The target was a DUF2314 domain-containing protein from Bacillus, possibly one domain of it: MTWYLDNVYELNKEAPYTFYLPSSEVLEKLKVGDLVKLIFVSKNEEEDGFNGERMWVEIIERNEKKFVGELSNEPYRLDLKIGDKISFGMENICGARRSRVSNAGA

The starting binder was a 117-residue nanobody: QVQLVESGGGLVQSGDSLRLSCTASGRSIGLSVMGWYRQAPGKRRELVADIRSNGITDYADSVKGRFTISRDNTKDTVYLQMNSLKPEDTAVYYCNAFDRIIFPNYWGKGTQVTVSS

Co-folded model of the target and the binder:
């Protein structure tokens, strides 16, 4: 099953009052261990049409505006697993949150 | 609410070309992923081609090189140029729109394409 990450800047531009982006301050401060939410778009295999899923990814590498992360939740439809590596950019991030202090032992 | 209306189908001979159109009403297609599906008698409906809002396209192997999908957002219209038609392209062709924010799919009622040898 093929999938791609959606461009959230395009979504915000078309729906600025209902689809919000993280602030530039939040995005600037993202680091290894933080969680980001990405939109995965795919074609349905058994049901016609397309599917969208918002999933969390833990950042494991950052170089300027480019990131590598690991999938943190199990998708409903995609052939991906927790821990799979996902490459993405600033334009793919629709949400963010800090890793919990209690998770520091991972 | 989106309504999709396909047009341009018909009866043609093997080797001919047709151009399908799908016009949306009720909302703009500017953010939608647009697609063409087809269903031949006794078969499952299959994706033929799709086009993202940024213009990236994808095609089924069976039509690659012969079919071209395009969009004109100013007219809320998506097209399928079908060249070198074969009898196995005979099907009802359906237009699809996928909303990238809330994820519903919308469908047209379809247009018949029949390719005789």
């Amino acid at each position: 099953m093929t999938w791609y990450l959606d461009n959230v800047y395009e979504l915000n531009k078309e729906a600025p009052y209902t689809f919000y982006l993280p602030s530039s301050e939040v995005l600037e401060k993202l680091k290894v261990g933080d969680l980001v939410k990405l939109i995965f778009v795919s074609k349905n295999e058994e049901e016609d049409g397309f599917n969208g899923e918002r999933m969390w990814v833990e950042i494991i590498e950052r170089n300027e505006k480019k990131f590598v992360g690991e999938l943190s939740n199990e998708p409903y439809r995609l052939d991906l697993k927790i821990g799979d590596k996902i490459s993405f950019g600033m334009e793919n991030i629709c949400g963010a949150r800090r890793s919990r202090v209690s998770n520091a032992g991972a | 609410q989106v309504q999709l209306v396909e047009s341009g189908g018909g009866l043609v001979q093997s080797g001919d070309s047709l151009r399908l159109s799908c016009t949306a009403s009720g909302r703009s297609i500017g953010l939608s992923v647009m697609g063409w599906y087809r269903q031949a008698p006794g078969k499952r409906r299959e994706l033929v081609a799709d086009i993202r809002s940024n213009g990236i396209t994808d095609y089924a192997d069976s039509v690659k090189g012969r079919f071209t999908i395009s969009r004109d957002n100013t007219k809320d219209t998506v097209y399928l140029q079908m060249n070198s038609l074969k009898p196995e392209d005979t099907a009802v062709y359906y237009c699809n729109a996928f909303d990238r924010i809330i994820f519903p799919n919308y469908w047209g009622k379809g247009t018949q394409v029949t390719v005789s040898s």

The site combined a helix bearing target Glu10, Leu11 and Glu14, neighbouring loops, and strands that included Asp48 to Arg54. The binder's CDR1 loop faced the helix, framework residues lay against the strands, and CDR2 and CDR3 reached both. Numbering is sequential along each chain and follows no antibody scheme.

All structures and binding outcomes here were computed predictions, and none was measured experimentally. Each candidate was made from and compared with the parent sequence, the best design up to that point.

## Candidate 1: Asn105Ile

In CDR3, Asn105 rested against target Gly49 and hydrogen-bonded to the backbone of Phe50. Asn105Ile came out far behind in the prediction. The binder could no longer be placed reliably, perhaps because isoleucine cannot supply a side-chain hydrogen bond.

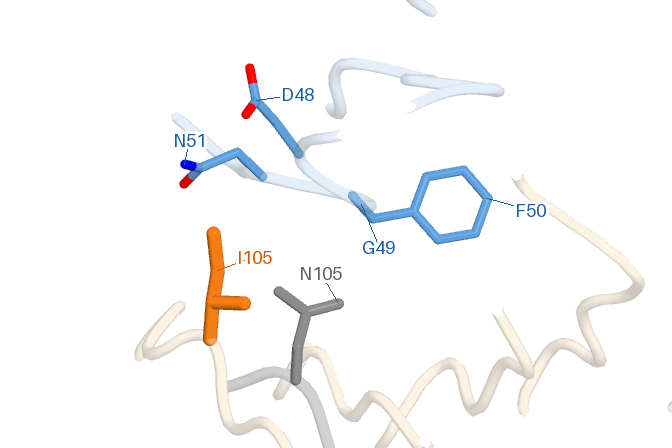
Asn105Ile beside target Asp48 to Asn51, with the old side chain gray, the new one orange and target residues blue. Here and below, any dashes link polar atoms that lie close in one sampled model; a bond that most other predictions lack is treated as absent in the text.

## Candidate 2: Phe103Val

Phe103Val replaced a CDR3 ring that lay across target Ile39, Gly52, Glu53 and Arg54. The prediction put this candidate far behind, with no dependable binding arrangement. A short, branched side chain probably could not cover the same stretch of strand.

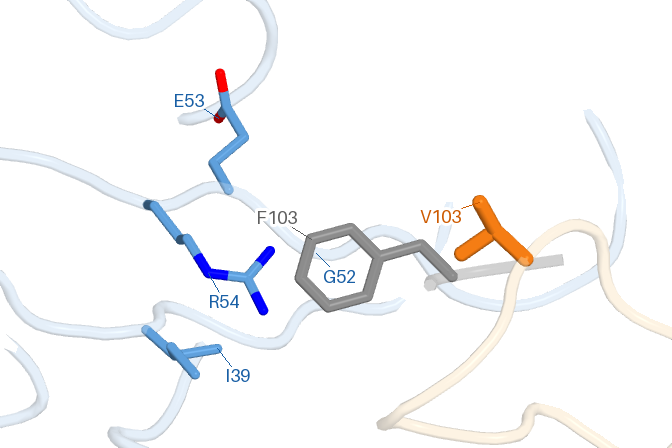
Phe103Val, overlaid on the parent's pose, with target Ile39 and Gly52 to Arg54.

## Candidate 3: Asp58Asn

Asp58 in CDR2 formed a salt bridge with target Lys43, and Asp58Asn removed its charge. The candidate came out ahead in the prediction and became the parent sequence. Asn58 only grazed Lys43, while binder Arg45 gained a hydrogen bond to the backbone of target Glu47. The salt bridge was apparently dispensable.

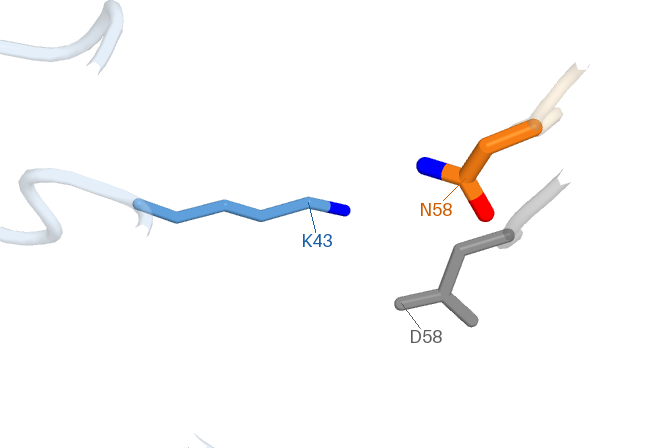
Asp58Asn beside target Lys43.

## Candidate 4: Ile102Leu and Pro104Glu

Ile102Leu and Pro104Glu altered two CDR3 residues with no consistent target contact. Together they finished ahead in the prediction, and both were carried forward. Neither new residue engaged the target steadily, so the contacts did not explain the gain.

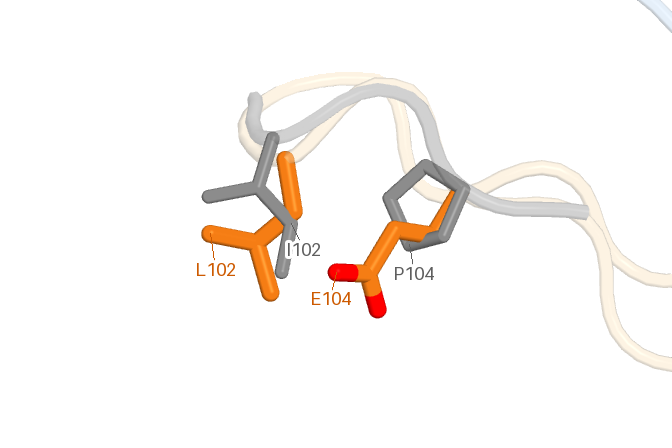
Ile102Leu and Pro104Glu, with no target residue near enough to draw.

## Candidate 5: Arg52Asn

Arg52Asn shortened a CDR2 side chain that leaned on target Tyr4. It fell behind in the prediction. Asn52 made no lasting contact, suggesting that it lacked the reach to meet the tyrosine.

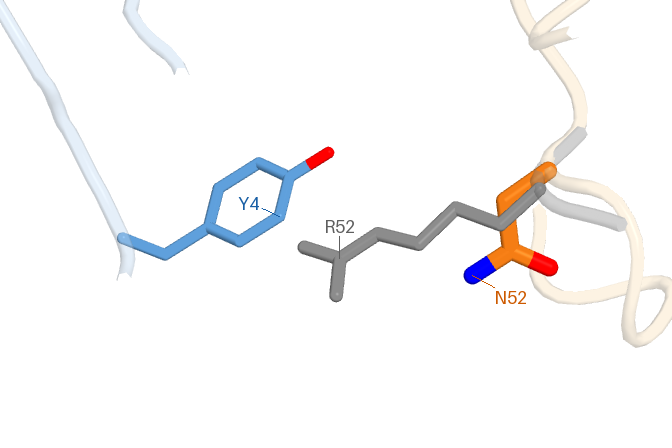
Arg52Asn beside target Tyr4.

## Candidate 6: Arg100Lys

Arg100 in CDR3 formed salt bridges with target Asp6 and Glu10 and lay against Leu11. Arg100Lys, which preserved the charge, came out far behind in the prediction. Lysine kept the contacts with Asp6 and Leu11 but lost Glu10, while binder Ile101 gained contact with Leu11. A single amine may have suited the two acids less well than arginine's broad guanidinium group.

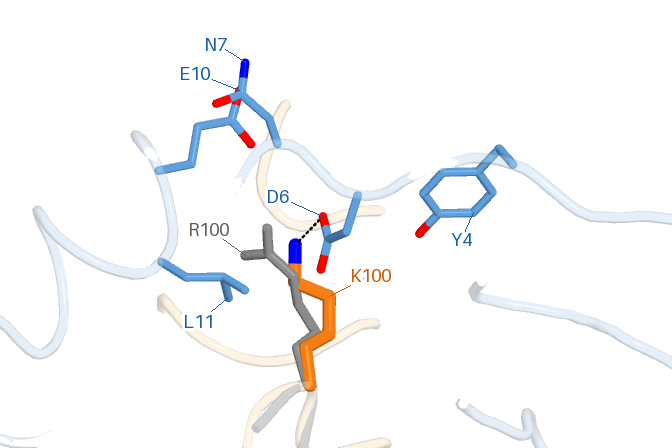
Arg100Lys among target Asp6, Glu10 and Leu11.

## Candidate 7: Ile101Lys

Ile101Lys changed a CDR3 residue that touched target Phe19 and hydrogen-bonded through its backbone to target Arg54. In the prediction it trailed far behind the parent sequence. No reliable pose emerged, plausibly because a charge was poorly accommodated on this hydrophobic patch near an arginine.

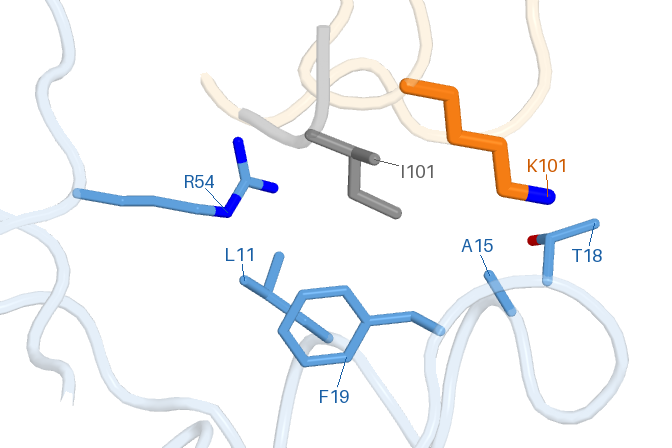
Ile101Lys, overlaid on the parent's pose, near target Leu11, Phe19 and Arg54.

## Candidate 8: Gly30Ser and Phe103Ser

Gly30Ser changed a CDR1 residue that brushed target Glu14, and Phe103Ser removed the ring spanning target Ile39 and Gly52 to Arg54. The pair came out behind in the prediction. Ser30 still only brushed Glu14, Ser103 retained Gly52 alone, and binder Trp107 lost target Gly49. The missing ring was the likelier cause, although the contacts did not explain why this pair fared less badly than Phe103Val.

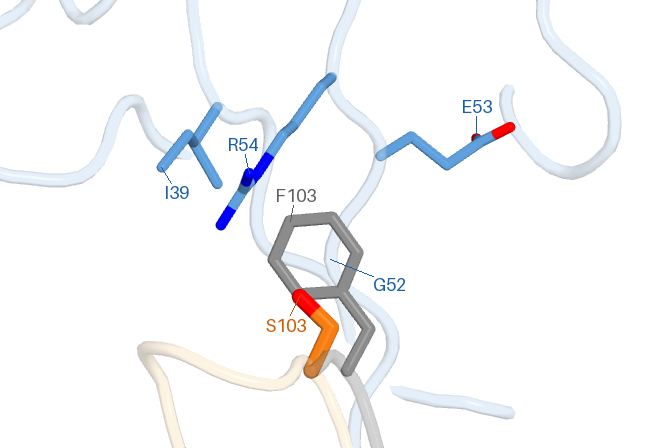
Phe103Ser with target Ile39 and Gly52 to Arg54.

## Candidate 9: Phe98Tyr

Phe98 in CDR3 sat against target Phe50 and Asn51. Adding a hydroxyl through Phe98Tyr left the candidate behind in the prediction. Tyr98 kept Phe50 and hydrogen-bonded to the backbone of target Gly52, but lost Asn51, and binder Ile101 lost its backbone bond to target Arg54. Accommodating the hydroxyl may have disturbed the loop's fit.

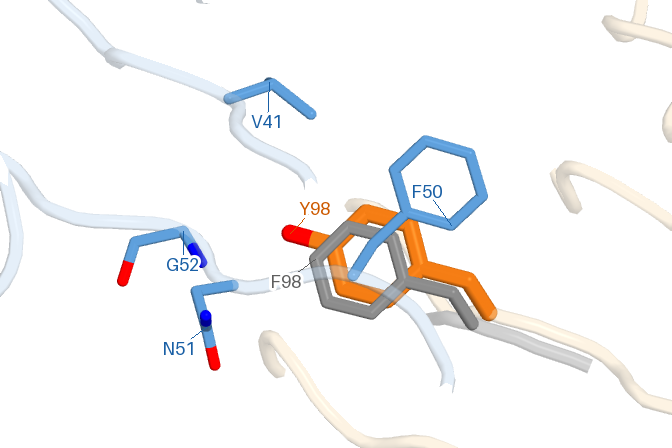
Phe98Tyr with target Val41 and Phe50 to Gly52.

## Candidate 10: Arg100Gly

Arg100Gly removed the side chain that engaged target Asp6, Glu10 and Leu11. The prediction placed it far behind. Gly100 held no stable contact and the binder shifted, separating its Leu31 from target Leu11 and Glu14, and its Asp50 from target Phe50. A side chain here apparently helped to seat the wider interface.

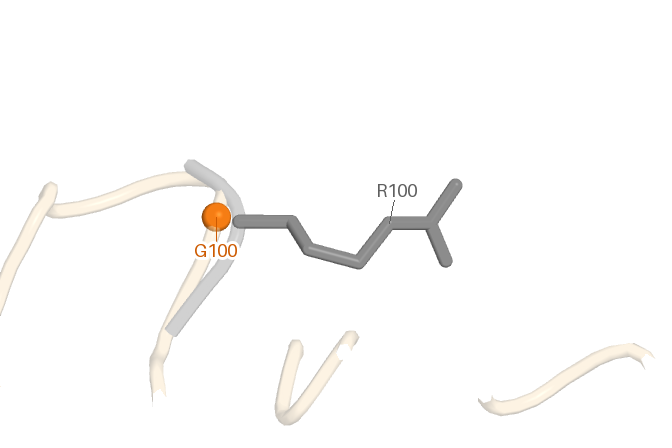
Arg100Gly, with the parent binder overlaid on the new pose and no target residue near enough to draw.

## Candidate 11: Arg100Leu

Arg100Leu exchanged the same arginine, with its bridges to target Asp6 and Glu10, for a hydrophobic residue. It came out about level in the prediction and was not retained. Leu100 lay against target Asp6 and Leu11. Binder Ser28 gained a hydrogen bond to target Glu14, and binder Tyr37 and Leu47 gained packing against target Gly49 and Lys43, respectively. These contacts may have offset the lost bridges, so a positive charge did not appear essential.

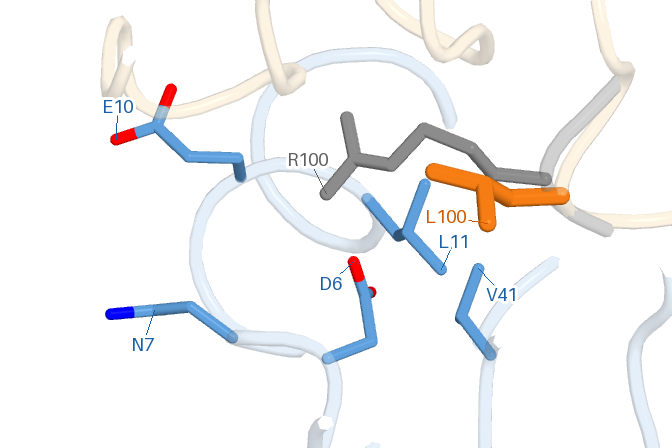
Arg100Leu among target Asp6, Glu10 and Leu11.

## Candidate 12: Phe103Tyr and Asn105Trp

Phe103Tyr and Asn105Trp enlarged two residues lying along the target strand between Gly49 and Arg54. This candidate ended far behind in the prediction, and its placement was uncertain. Crowding or loss of the asparagine's hydrogen bond could have been responsible, but the two substitutions could not be separated.

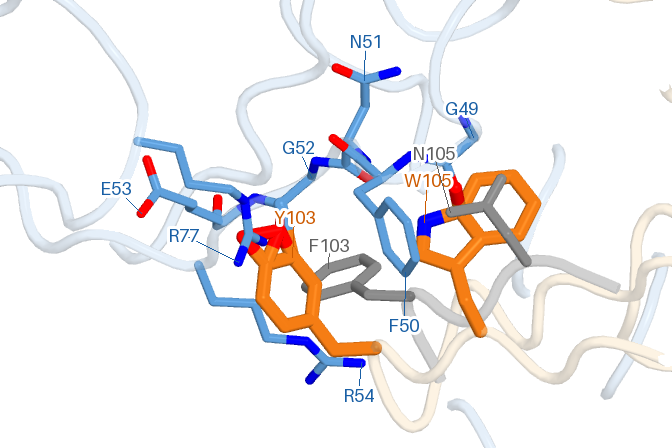
Phe103Tyr and Asn105Trp with target Gly49 to Arg54 and Arg77.

## Candidate 13: Arg52Val and Ile101Met

Arg52Val and Ile101Met changed the residues touching target Tyr4 and Phe19, respectively. The combination came out behind in the prediction. Val52 scarcely reached Tyr4, whereas Met101 kept the isoleucine's contacts and added target Thr18. Weaker packing on Tyr4 was a plausible cause, as with Arg52Asn, though a cost from methionine could not be excluded.

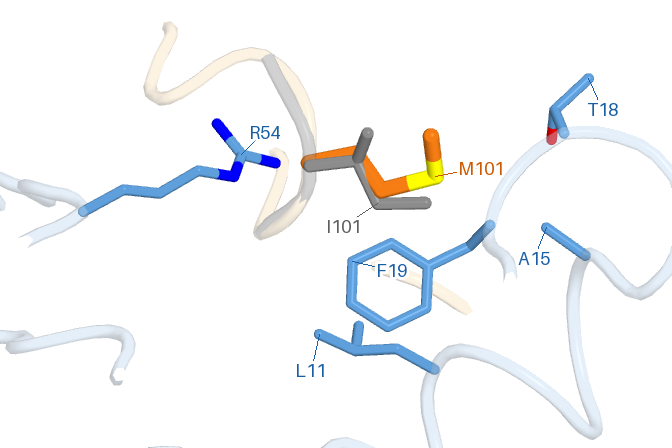
Ile101Met near target Thr18, Phe19 and Arg54.

## Candidate 14: Gly30Lys and Arg52Lys

Gly30Lys and Arg52Lys placed lysines where the binder grazed target Glu14 and rested on target Tyr4. The prediction put the pair behind. Yet Lys30 formed a salt bridge with Glu14, and Lys52 kept Tyr4. Binder Tyr37 and Leu47 also gained contacts with target Lys43, and binder Ser53 recovered a hydrogen bond to target Glu10 seen in the starting design. These gains left the outcome unexplained.

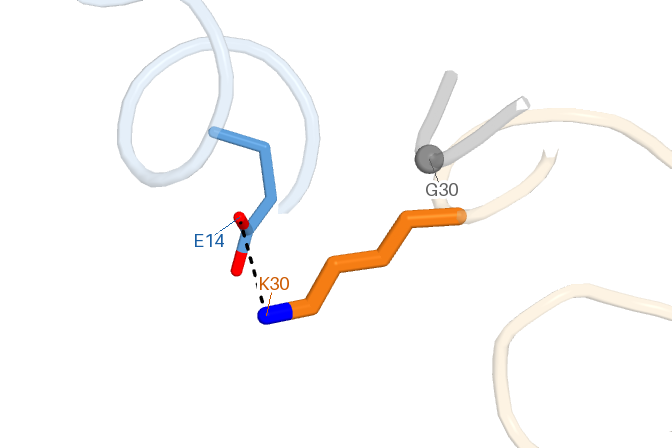
Gly30Lys beside target Glu14.

## Candidate 15: Gly30His

Gly30His introduced a polar ring where glycine had only skimmed target Glu14. It finished behind in the prediction. His30 packed against and hydrogen-bonded to Glu14, while binder Leu47 and Ser53 gained contacts with target Lys43 and Glu10, respectively. The new bond may not have repaid the cost of stripping water from polar groups.

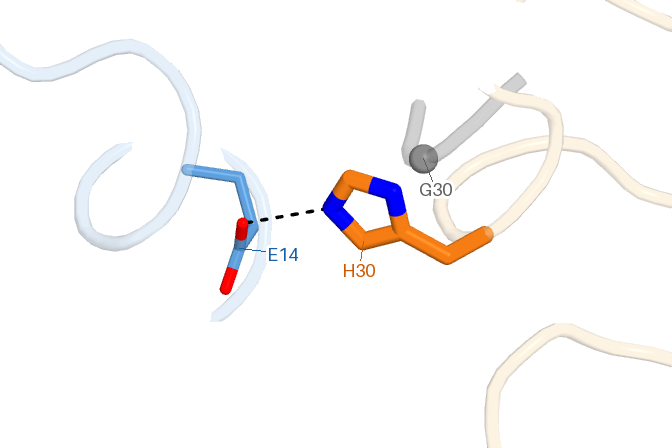
Gly30His beside target Glu14.

## Candidate 16: Asn54Asp and Phe98Trp

Asn54Asp charged a CDR2 residue in marginal contact with target Glu10, and Phe98Trp enlarged the ring on target Phe50 and Asn51. Together they fell behind in the prediction. Asp54 remained marginal, Trp98 added target Gly52, and binder Ser53 bonded to Glu10. Either repulsion between the acids or the indole's bulk might have outweighed these gains.

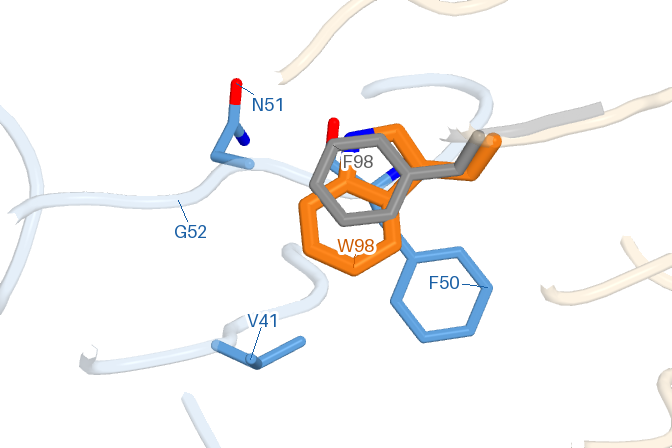
Phe98Trp with target Val41 and Phe50 to Gly52.

## Candidate 17: Phe98Gln

Phe98Gln put a flexible amide in place of the ring touching target Phe50 and Asn51. The candidate came out far behind in the prediction. It had no trustworthy pose, suggesting that aromatic packing here helped to anchor CDR3.

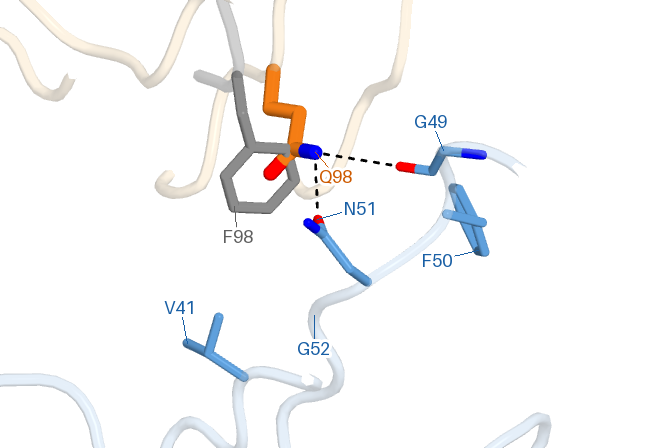
Phe98Gln with target Val41 and Gly49 to Gly52.

## Candidate 18: Gly30Leu

Gly30Leu added a hydrophobic side chain where glycine had hardly met target Glu14. It came out ahead in the prediction and was kept. Leu30 lay against Glu14, and binder Ser53, Phe98 and Ile101 gained contacts with target Glu10, Val41 and Leu11, respectively. Leucine may have covered the glutamate's aliphatic stem without burying a polar group of its own. The Ser53 bond had also appeared in candidates that fell behind, so it was unlikely to be the whole explanation.

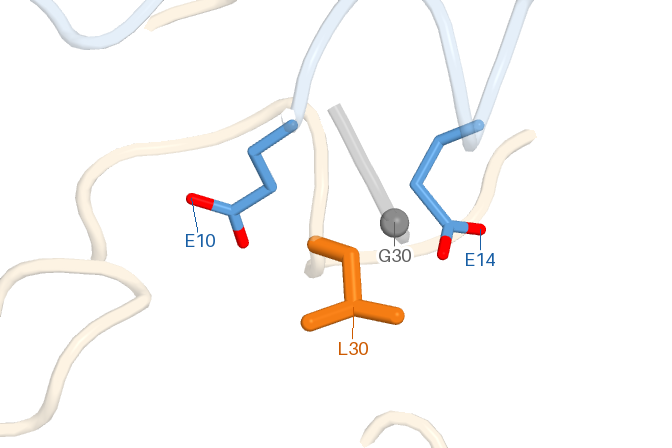
Gly30Leu beside target Glu10 and Glu14.

## The final design and what the predictions favored

The best design carried Gly30Leu, Asp58Asn, Ile102Leu and Pro104Glu. It came out far ahead of the starting nanobody in the prediction, with a confidently modelled interface.

Its sequence was: QVQLVESGGGLVQSGDSLRLSCTASGRSILLSVMGWYRQAPGKRRELVADIRSNGITNYADSVKGRFTISRDNTKDTVYLQMNSLKPEDTAVYYCNAFDRILFENYWGKGTQVTVSS

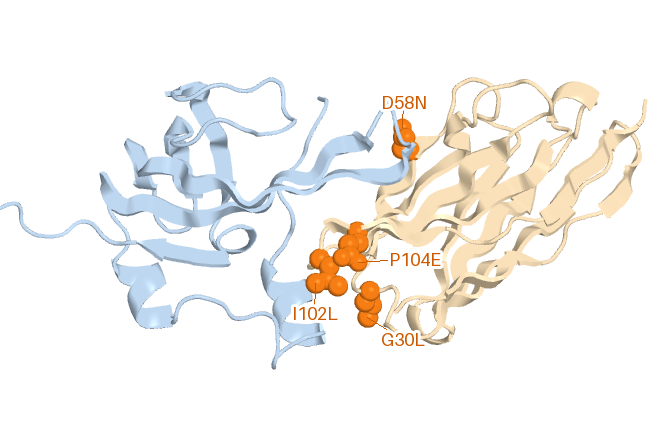
The final complex, with the target pale blue, the binder pale orange and the substituted side chains as orange spheres.

The predictions favored an interface carried by CDR3. Along the target strands they preferred phenylalanine at binder positions 98 and 103 and a hydrogen-bonding asparagine at 105, with a hydrophobic residue at 101 against target Phe19. Position 100 accepted either arginine, bridging both target acids, or leucine, relying on packing. Around this core, they favored leucine at 30, arginine at 52 and neutral asparagine at 58, together with the Leu102 and Glu104 pair. Framework Tyr37, Arg45 and Trp107 contacted target Glu47 to Gly49 but were never varied.

The predictions disfavored removing either phenylalanine ring, adding a hydroxyl at 98, shortening residue 52, and placing histidine at 30, glycine at 100, lysine at 100 or 101, or isoleucine at 105. Extra hydrogen bonds and salt bridges did not by themselves signal better predicted binding.